Student: The target is a CARD domain-containing protein from Strepsirrhini.

Target sequence: MSNKILRKKRNLFIHSVGEGTINALLDDLLEDEVISQEEMYKVKYENSTVMDKARALIDFIIGKGPRASQKFIKHLCEEDPELASKLCLHLGKIGRSQIIFL

Starting binder: MEQLLRAIRRILDARFRTIYMHMKHYQRLYNNLAQEVQRQGHATPQQQFLLRYYRRQYFYFKRIAKYLEKEMRQHLRFAREYRRRQRRRQQQQ

The predicted pose of the binder on its target:
Amino acid sequence: MSNKILRKKRNLFIHSVGEGTINALLDDLLEDEVISQEEMYKVKYENSTVMDKARALIDFIIGKGPRASQKFIKHLCEEDPELASKLCLHLGKIGRSQIIFL
Amino acid sequence: MEQLLRAIRRILDARFRTIYMHMKHYQRLYNNLAQEVQRQGHATPQQQFLLRYYRRQYFYFKRIAKYLEKEMRQHLRFAREYRRRQRRRQQQQ
């Protein structure tokens, strides 16, 4: 399940992601209602380092379950393809837009 | 147009931040007083009034925060659509 995939990739994401990608992901996730603006605020302003922001974000998403994790992976692949490739994350060809696997 | 989108985003962020800080302020006041009342085993009339007042203030600001969140989502959707149209125009040139 997608949240198990994110748990396996958690540390690499935290140590590899840039702040620009985090901000883009937060906007995408707020827009499609995966996170609240309160959660966005906590990630952005209650965490001082980029790694702490990354940790807060991915832990929020993992805790929300498989559907949220699928949307996160989709947005990550769109926003930062090089990081997605490094994490071995990609959009599956299963319906080209509905379910992200493998 | 990008300059205008950035300016609107800054205004919406600032408004949300102000409202969120008020909301959290009253949440902290309520929670701290509730803990004190729990330790005491009872609430004085003044403490009962303050609990009700802090709770009302918290929900008032929470409703405003929800409204501002809706406005931010609308802005983000508009900005994404605008940027998508700009990319299409550049690809057609």

Tutor: All structures and binding changes here are computed predictions, not observations.

Student: The first trial is L76Y. Binder Leu76, on helix 2, rests against target Asp27 and Leu30. What is the predicted effect on binding?

Tutor: Decline, and a large one. The variant has no reliable bound pose. Tyrosine may be too bulky for this spot.

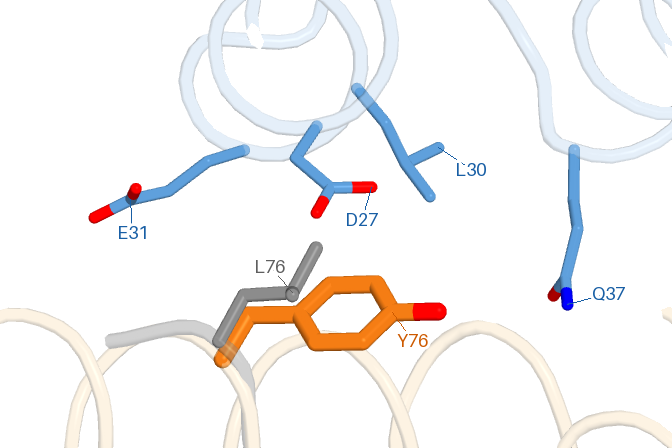
L76Y, laid onto the earlier design's pose, with the old side chain gray, the new one orange and target Asp27, Leu30, Glu31 and Gln37 blue. The close-ups each come from a single predicted structure, whose polar contacts are dashed; the text counts only contacts that most of the models share.

Student: Next, E69L with L76A. Binder Glu69 touches target Leu30, Ser36 and Gln37, hydrogen-bonding to Gln37's backbone. How does this compare with the reference, our best design so far?

Tutor: It is predicted to bind far worse, with no dependable placement. Leucine cannot make that hydrogen bond and alanine offers little packing, so either could be responsible.

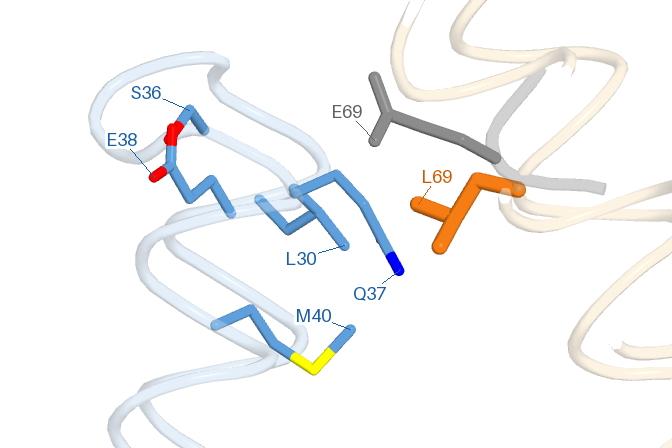
E69L near target Leu30, Ser36 and Gln37.

Student: Should I order R17W with Q27R? On helix 1, binder Arg17 touches target Tyr41, while Gln27 has no lasting contact.

Tutor: The prediction says yes: binding improves greatly, making this the reference. Trp17 lies against target Tyr41 and Tyr45, and binder Asp13 gains hydrogen bonds to Tyr41. Binder Arg27 forms a salt bridge with target Glu38, though near the like-charged Lys42. Broader packing and charge pairing may both help.

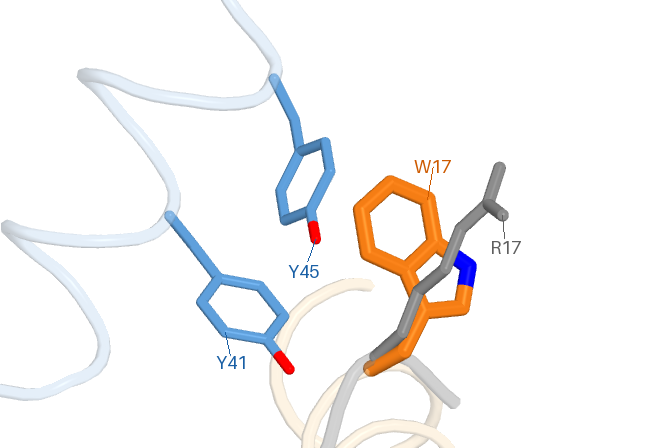
R17W beside target Tyr41 and Tyr45.

Student: Would F16Y with R28Q bind weaker or stronger? Binder Phe16 sits against target Gln37, Glu38 and Tyr41; Arg28 makes no steady contact.

Tutor: Probably neither; the predictions are roughly equal, so the reference stays. Tyr16 still touches Gln37 and Tyr41 and hydrogen-bonds to Glu38's backbone, while binder Gln28 stays uninvolved. Keeping the ring probably preserves the fit.

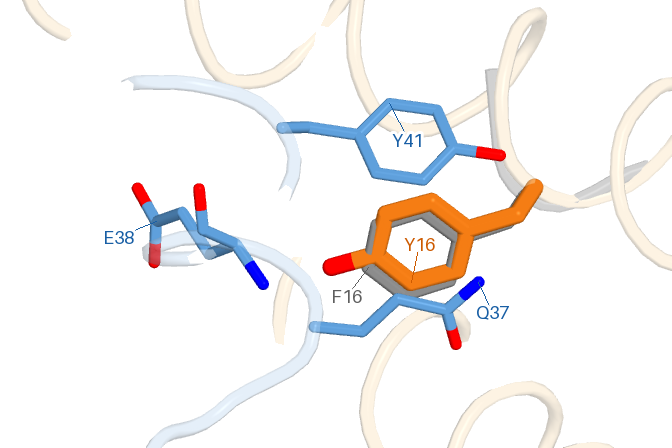
F16Y among target Gln37, Glu38 and Tyr41.

Student: P45G replaces a binder proline in helix 2 that has no regular target contact. The predicted change?

Tutor: None. Glycine makes no contact either, which likely explains it. We keep proline.

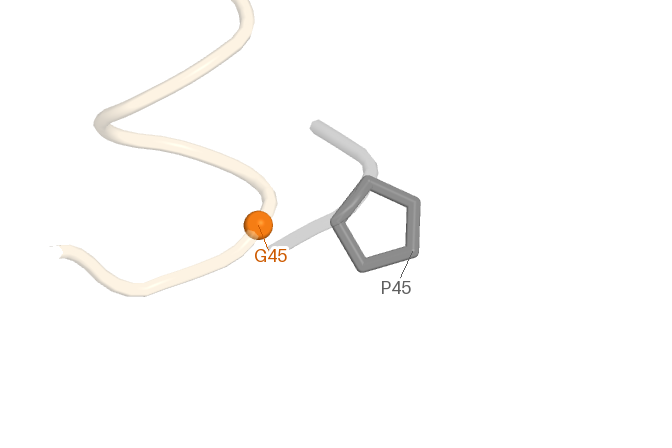
P45G, with no target residue close enough to draw.

Student: Binder Met23, on helix 1, leans on target Glu38. How does M23I compare?

Tutor: It is predicted to bind better and becomes the reference. Ile23 only grazes Glu38, but binder Lys62 now packs against that glutamate, with which it forms a salt bridge. Perhaps the shorter side chain leaves room for the lysine.

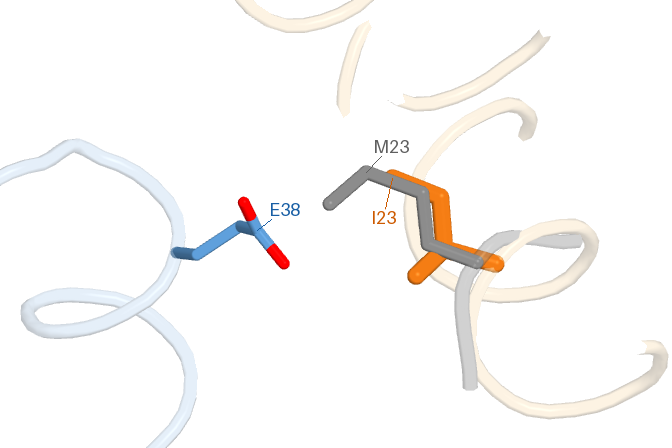
M23I beside target Glu38.

Student: Is E69A with M72L worth ordering? Binder Glu69 holds target Gln37's backbone, and Met72 also touches Gln37.

Tutor: No; predicted binding drops sharply, and the pose is uncertain. Both variants lacking Glu69 fare badly, hinting that its hydrogen bond matters, though each carries another replacement.

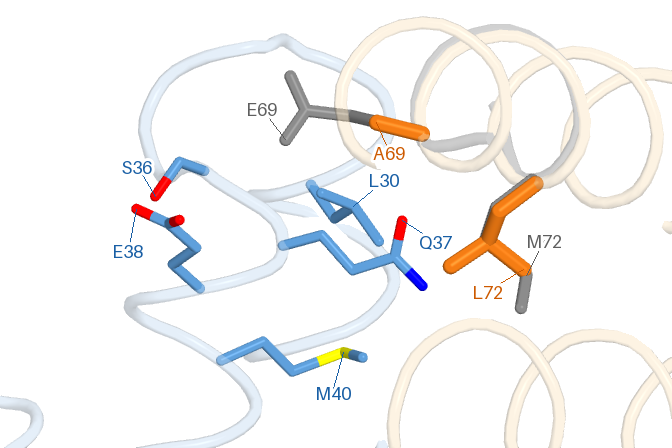
E69A and M72L near target Leu30, Ser36 and Gln37.

Student: Weaker or stronger with K62Y and R77N? Binder Lys62 pairs with target Glu38, and Arg77 lies against Glu31.

Tutor: Much weaker, most likely, and no convincing complex emerges. Removing two positive charges facing glutamates is a plausible cause, but their shares can't be separated.

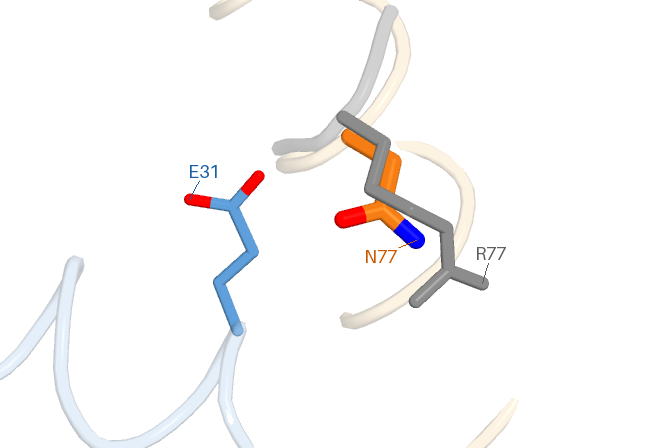
R77N beside target Glu31.

Student: Now F16Y with L76Q. Binder Phe16 meets target Gln37, Glu38 and Tyr41, and Leu76 covers Asp27, Leu30 and Glu31. A verdict on the prediction?

Tutor: Decline. It is steep, with no trustworthy pose. Since Tyr16 is tolerated earlier, suspicion falls on polar glutamine replacing leucine beside the target's hydrophobic Leu30.

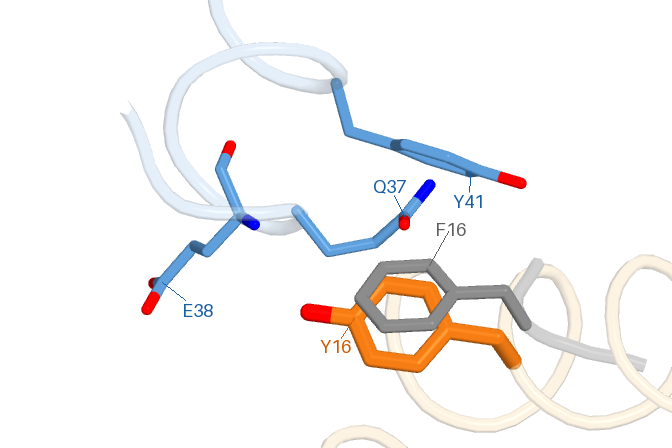
F16Y with target Gln37, Glu38 and Tyr41.

Student: Binder Arg73 hydrogen-bonds to the backbone of target Leu30 and Ile35, and touches Leu30 and Glu33. How does R73V compare?

Tutor: It is predicted to bind comparably and isn't carried forward. Val73 loses those bonds but nestles against Leu30 and Glu31, which may compensate.

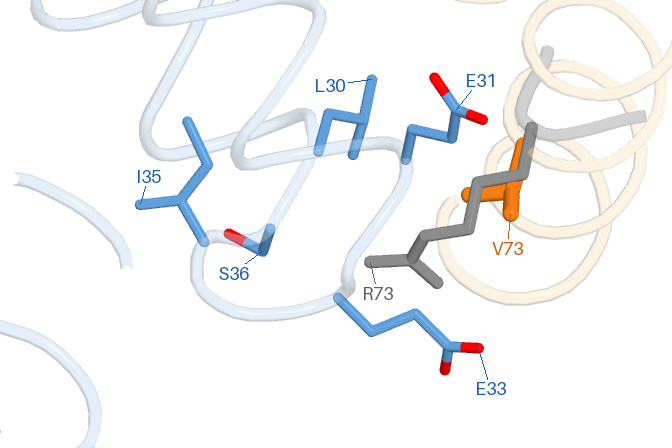
R73V near target Leu30, Glu31, Glu33 and Ile35.

Student: Would you order K62N with R77M, replacing the binder residues that meet target Glu38 and Glu31?

Tutor: No; binding is expected to drop a long way. Asn62 loses hold of the target, while Met77 still touches Glu31 but carries no charge. This again suggests the glutamates favor positive partners.

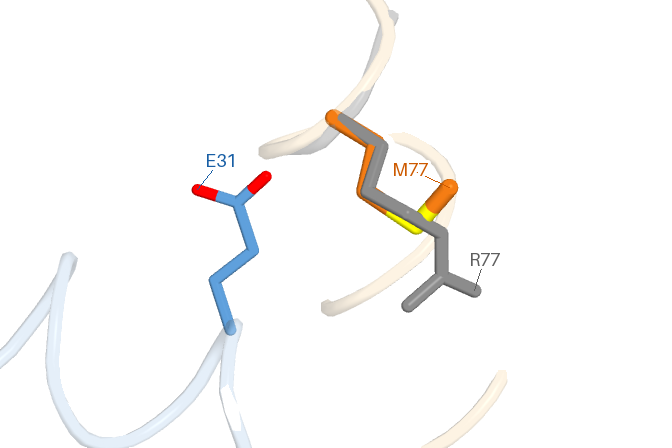
R77M beside target Glu31.

Student: Binder Asp13 hydrogen-bonds to target Tyr41 through both side chain and backbone. Is D13V weaker or stronger?

Tutor: Far weaker, by the prediction. Val13 keeps only the backbone bond, and binder Lys62 stops packing against Glu38. Valine has no polar group to offer the tyrosine, which probably contributes to the loss.

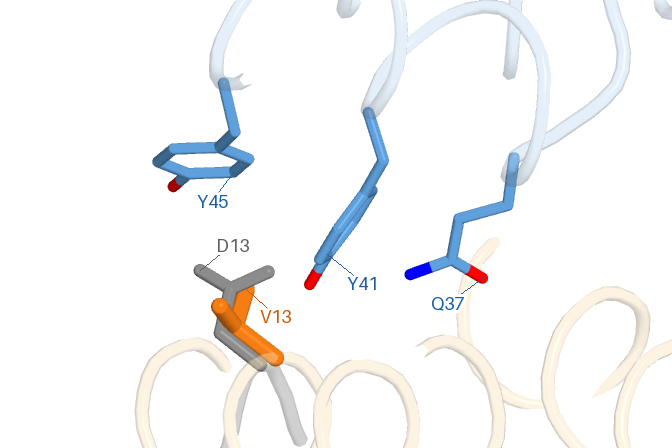
D13V near target Gln37, Tyr41 and Tyr45.

Student: Take F16W with W17M. Binder Phe16 contacts target Gln37, Glu38 and Tyr41, and Trp17 contacts Tyr41 and Tyr45. The predicted consequence?

Tutor: Decline. Both new residues keep those partners, but binder Asp13 loses its bonds to Tyr41, and binder Tyr20 swaps its hydrogen bond from target Glu46 to Glu38. The larger ring at 16 may displace its neighbors, though this pair alone can't show that.

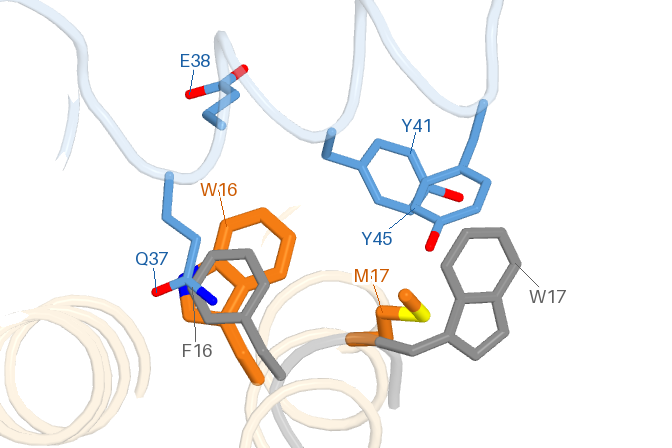
F16W and W17M with target Gln37, Glu38, Tyr41 and Tyr45.

Student: And how does W17M alone compare, replacing the tryptophan on those two tyrosines?

Tutor: Predicted binding is comparable, so Trp17 stays. Met17 reaches both tyrosines, suggesting that a sizeable hydrophobic side chain suffices. That points to Trp16 as the trouble in the previous trial.

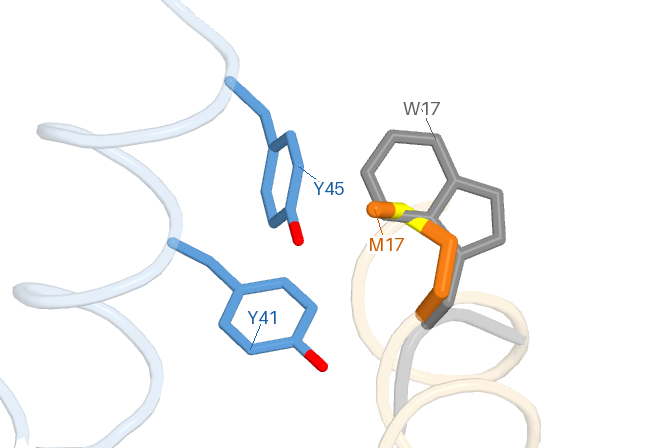
W17M beside target Tyr41 and Tyr45.

Student: Should I order F16Y with K62N? Both original binder residues touch target Glu38, the lysine through a salt bridge.

Tutor: No; predicted binding drops. Tyr16 again bonds to Glu38's backbone, while Asn62 makes no lasting contact, so the lost salt bridge is the likelier cause. The fall is smaller than for K62N with R77M, hinting that Arg77 matters too.

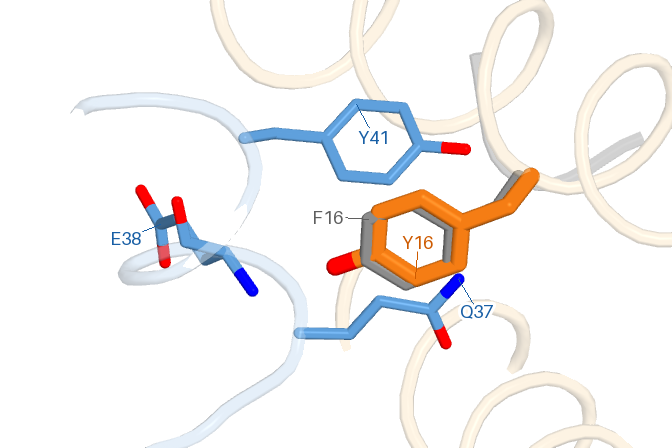
F16Y next to target Gln37, Glu38 and Tyr41.

Student: Weaker or stronger with D13E and F16L? Binder Asp13 bonds to target Tyr41, and Phe16 lies against it.

Tutor: Much weaker, most likely, with no credible bound arrangement. Glutamate keeps the charge but is longer, and leucine gives up the ring; either might spoil the fit around Tyr41.

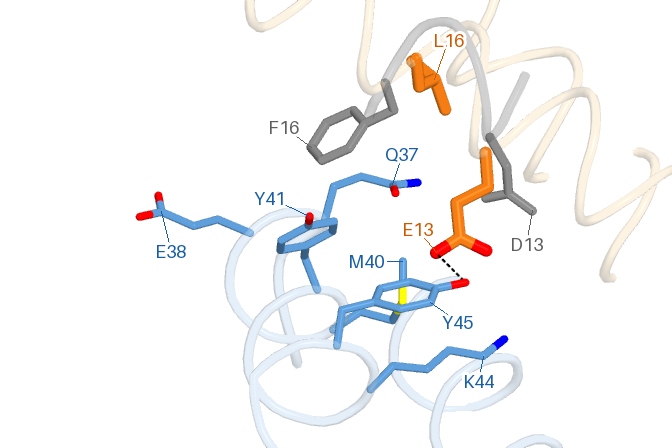
D13E and F16L near target Gln37, Glu38, Tyr41 and Tyr45.

Student: Which design is best overall?

Tutor: The one carrying R17W, M23I and Q27R, predicted to bind far better than the start, with a confidently modelled interface.

Its sequence: MEQLLRAIRRILDARFWTIYMHIKHYRRLYNNLAQEVQRQGHATPQQQFLLRYYRRQYFYFKRIAKYLEKEMRQHLRFAREYRRRQRRRQQQQ

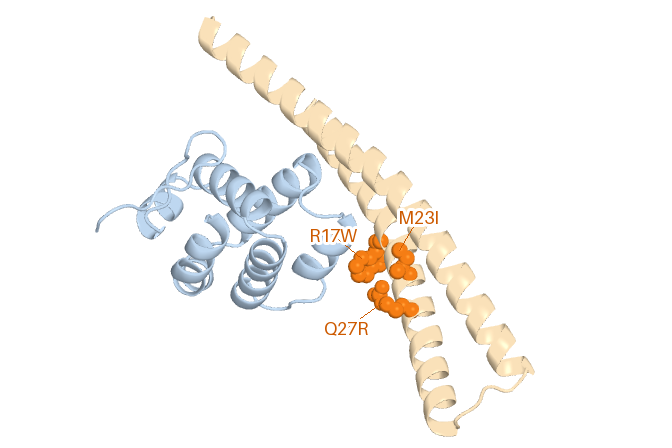
The final complex, with the target pale blue, the binder pale orange and side chains that differ from the start as orange spheres.

Student: What does this target want from a binder?

Tutor: On binder helix 1, the predictions favor a close fit around target Tyr41 and Tyr45: aspartate at 13 for hydrogen bonding, phenylalanine or tyrosine at 16, and tryptophan or methionine at 17. Tyr20 also packs there, though it is never varied. At 23, isoleucine is preferred to methionine.

On helix 2, they favor leucine at 76 against target Leu30, and probably Glu69 and Met72 beside Gln37; position 73 accepts arginine or valine. The target's acidic residues appear to want positive partners, notably Lys62 for Glu38 and Arg77 for Glu31. Binder Arg9, Lys24 and Arg80 add salt bridges whose worth is untested.

The predictions argue against valine at 13 and tyrosine at 76. Less certainly, because these come in pairs, they discourage tryptophan at 16, a small or polar residue at 76, and removing the charges at 62, 69 and 77.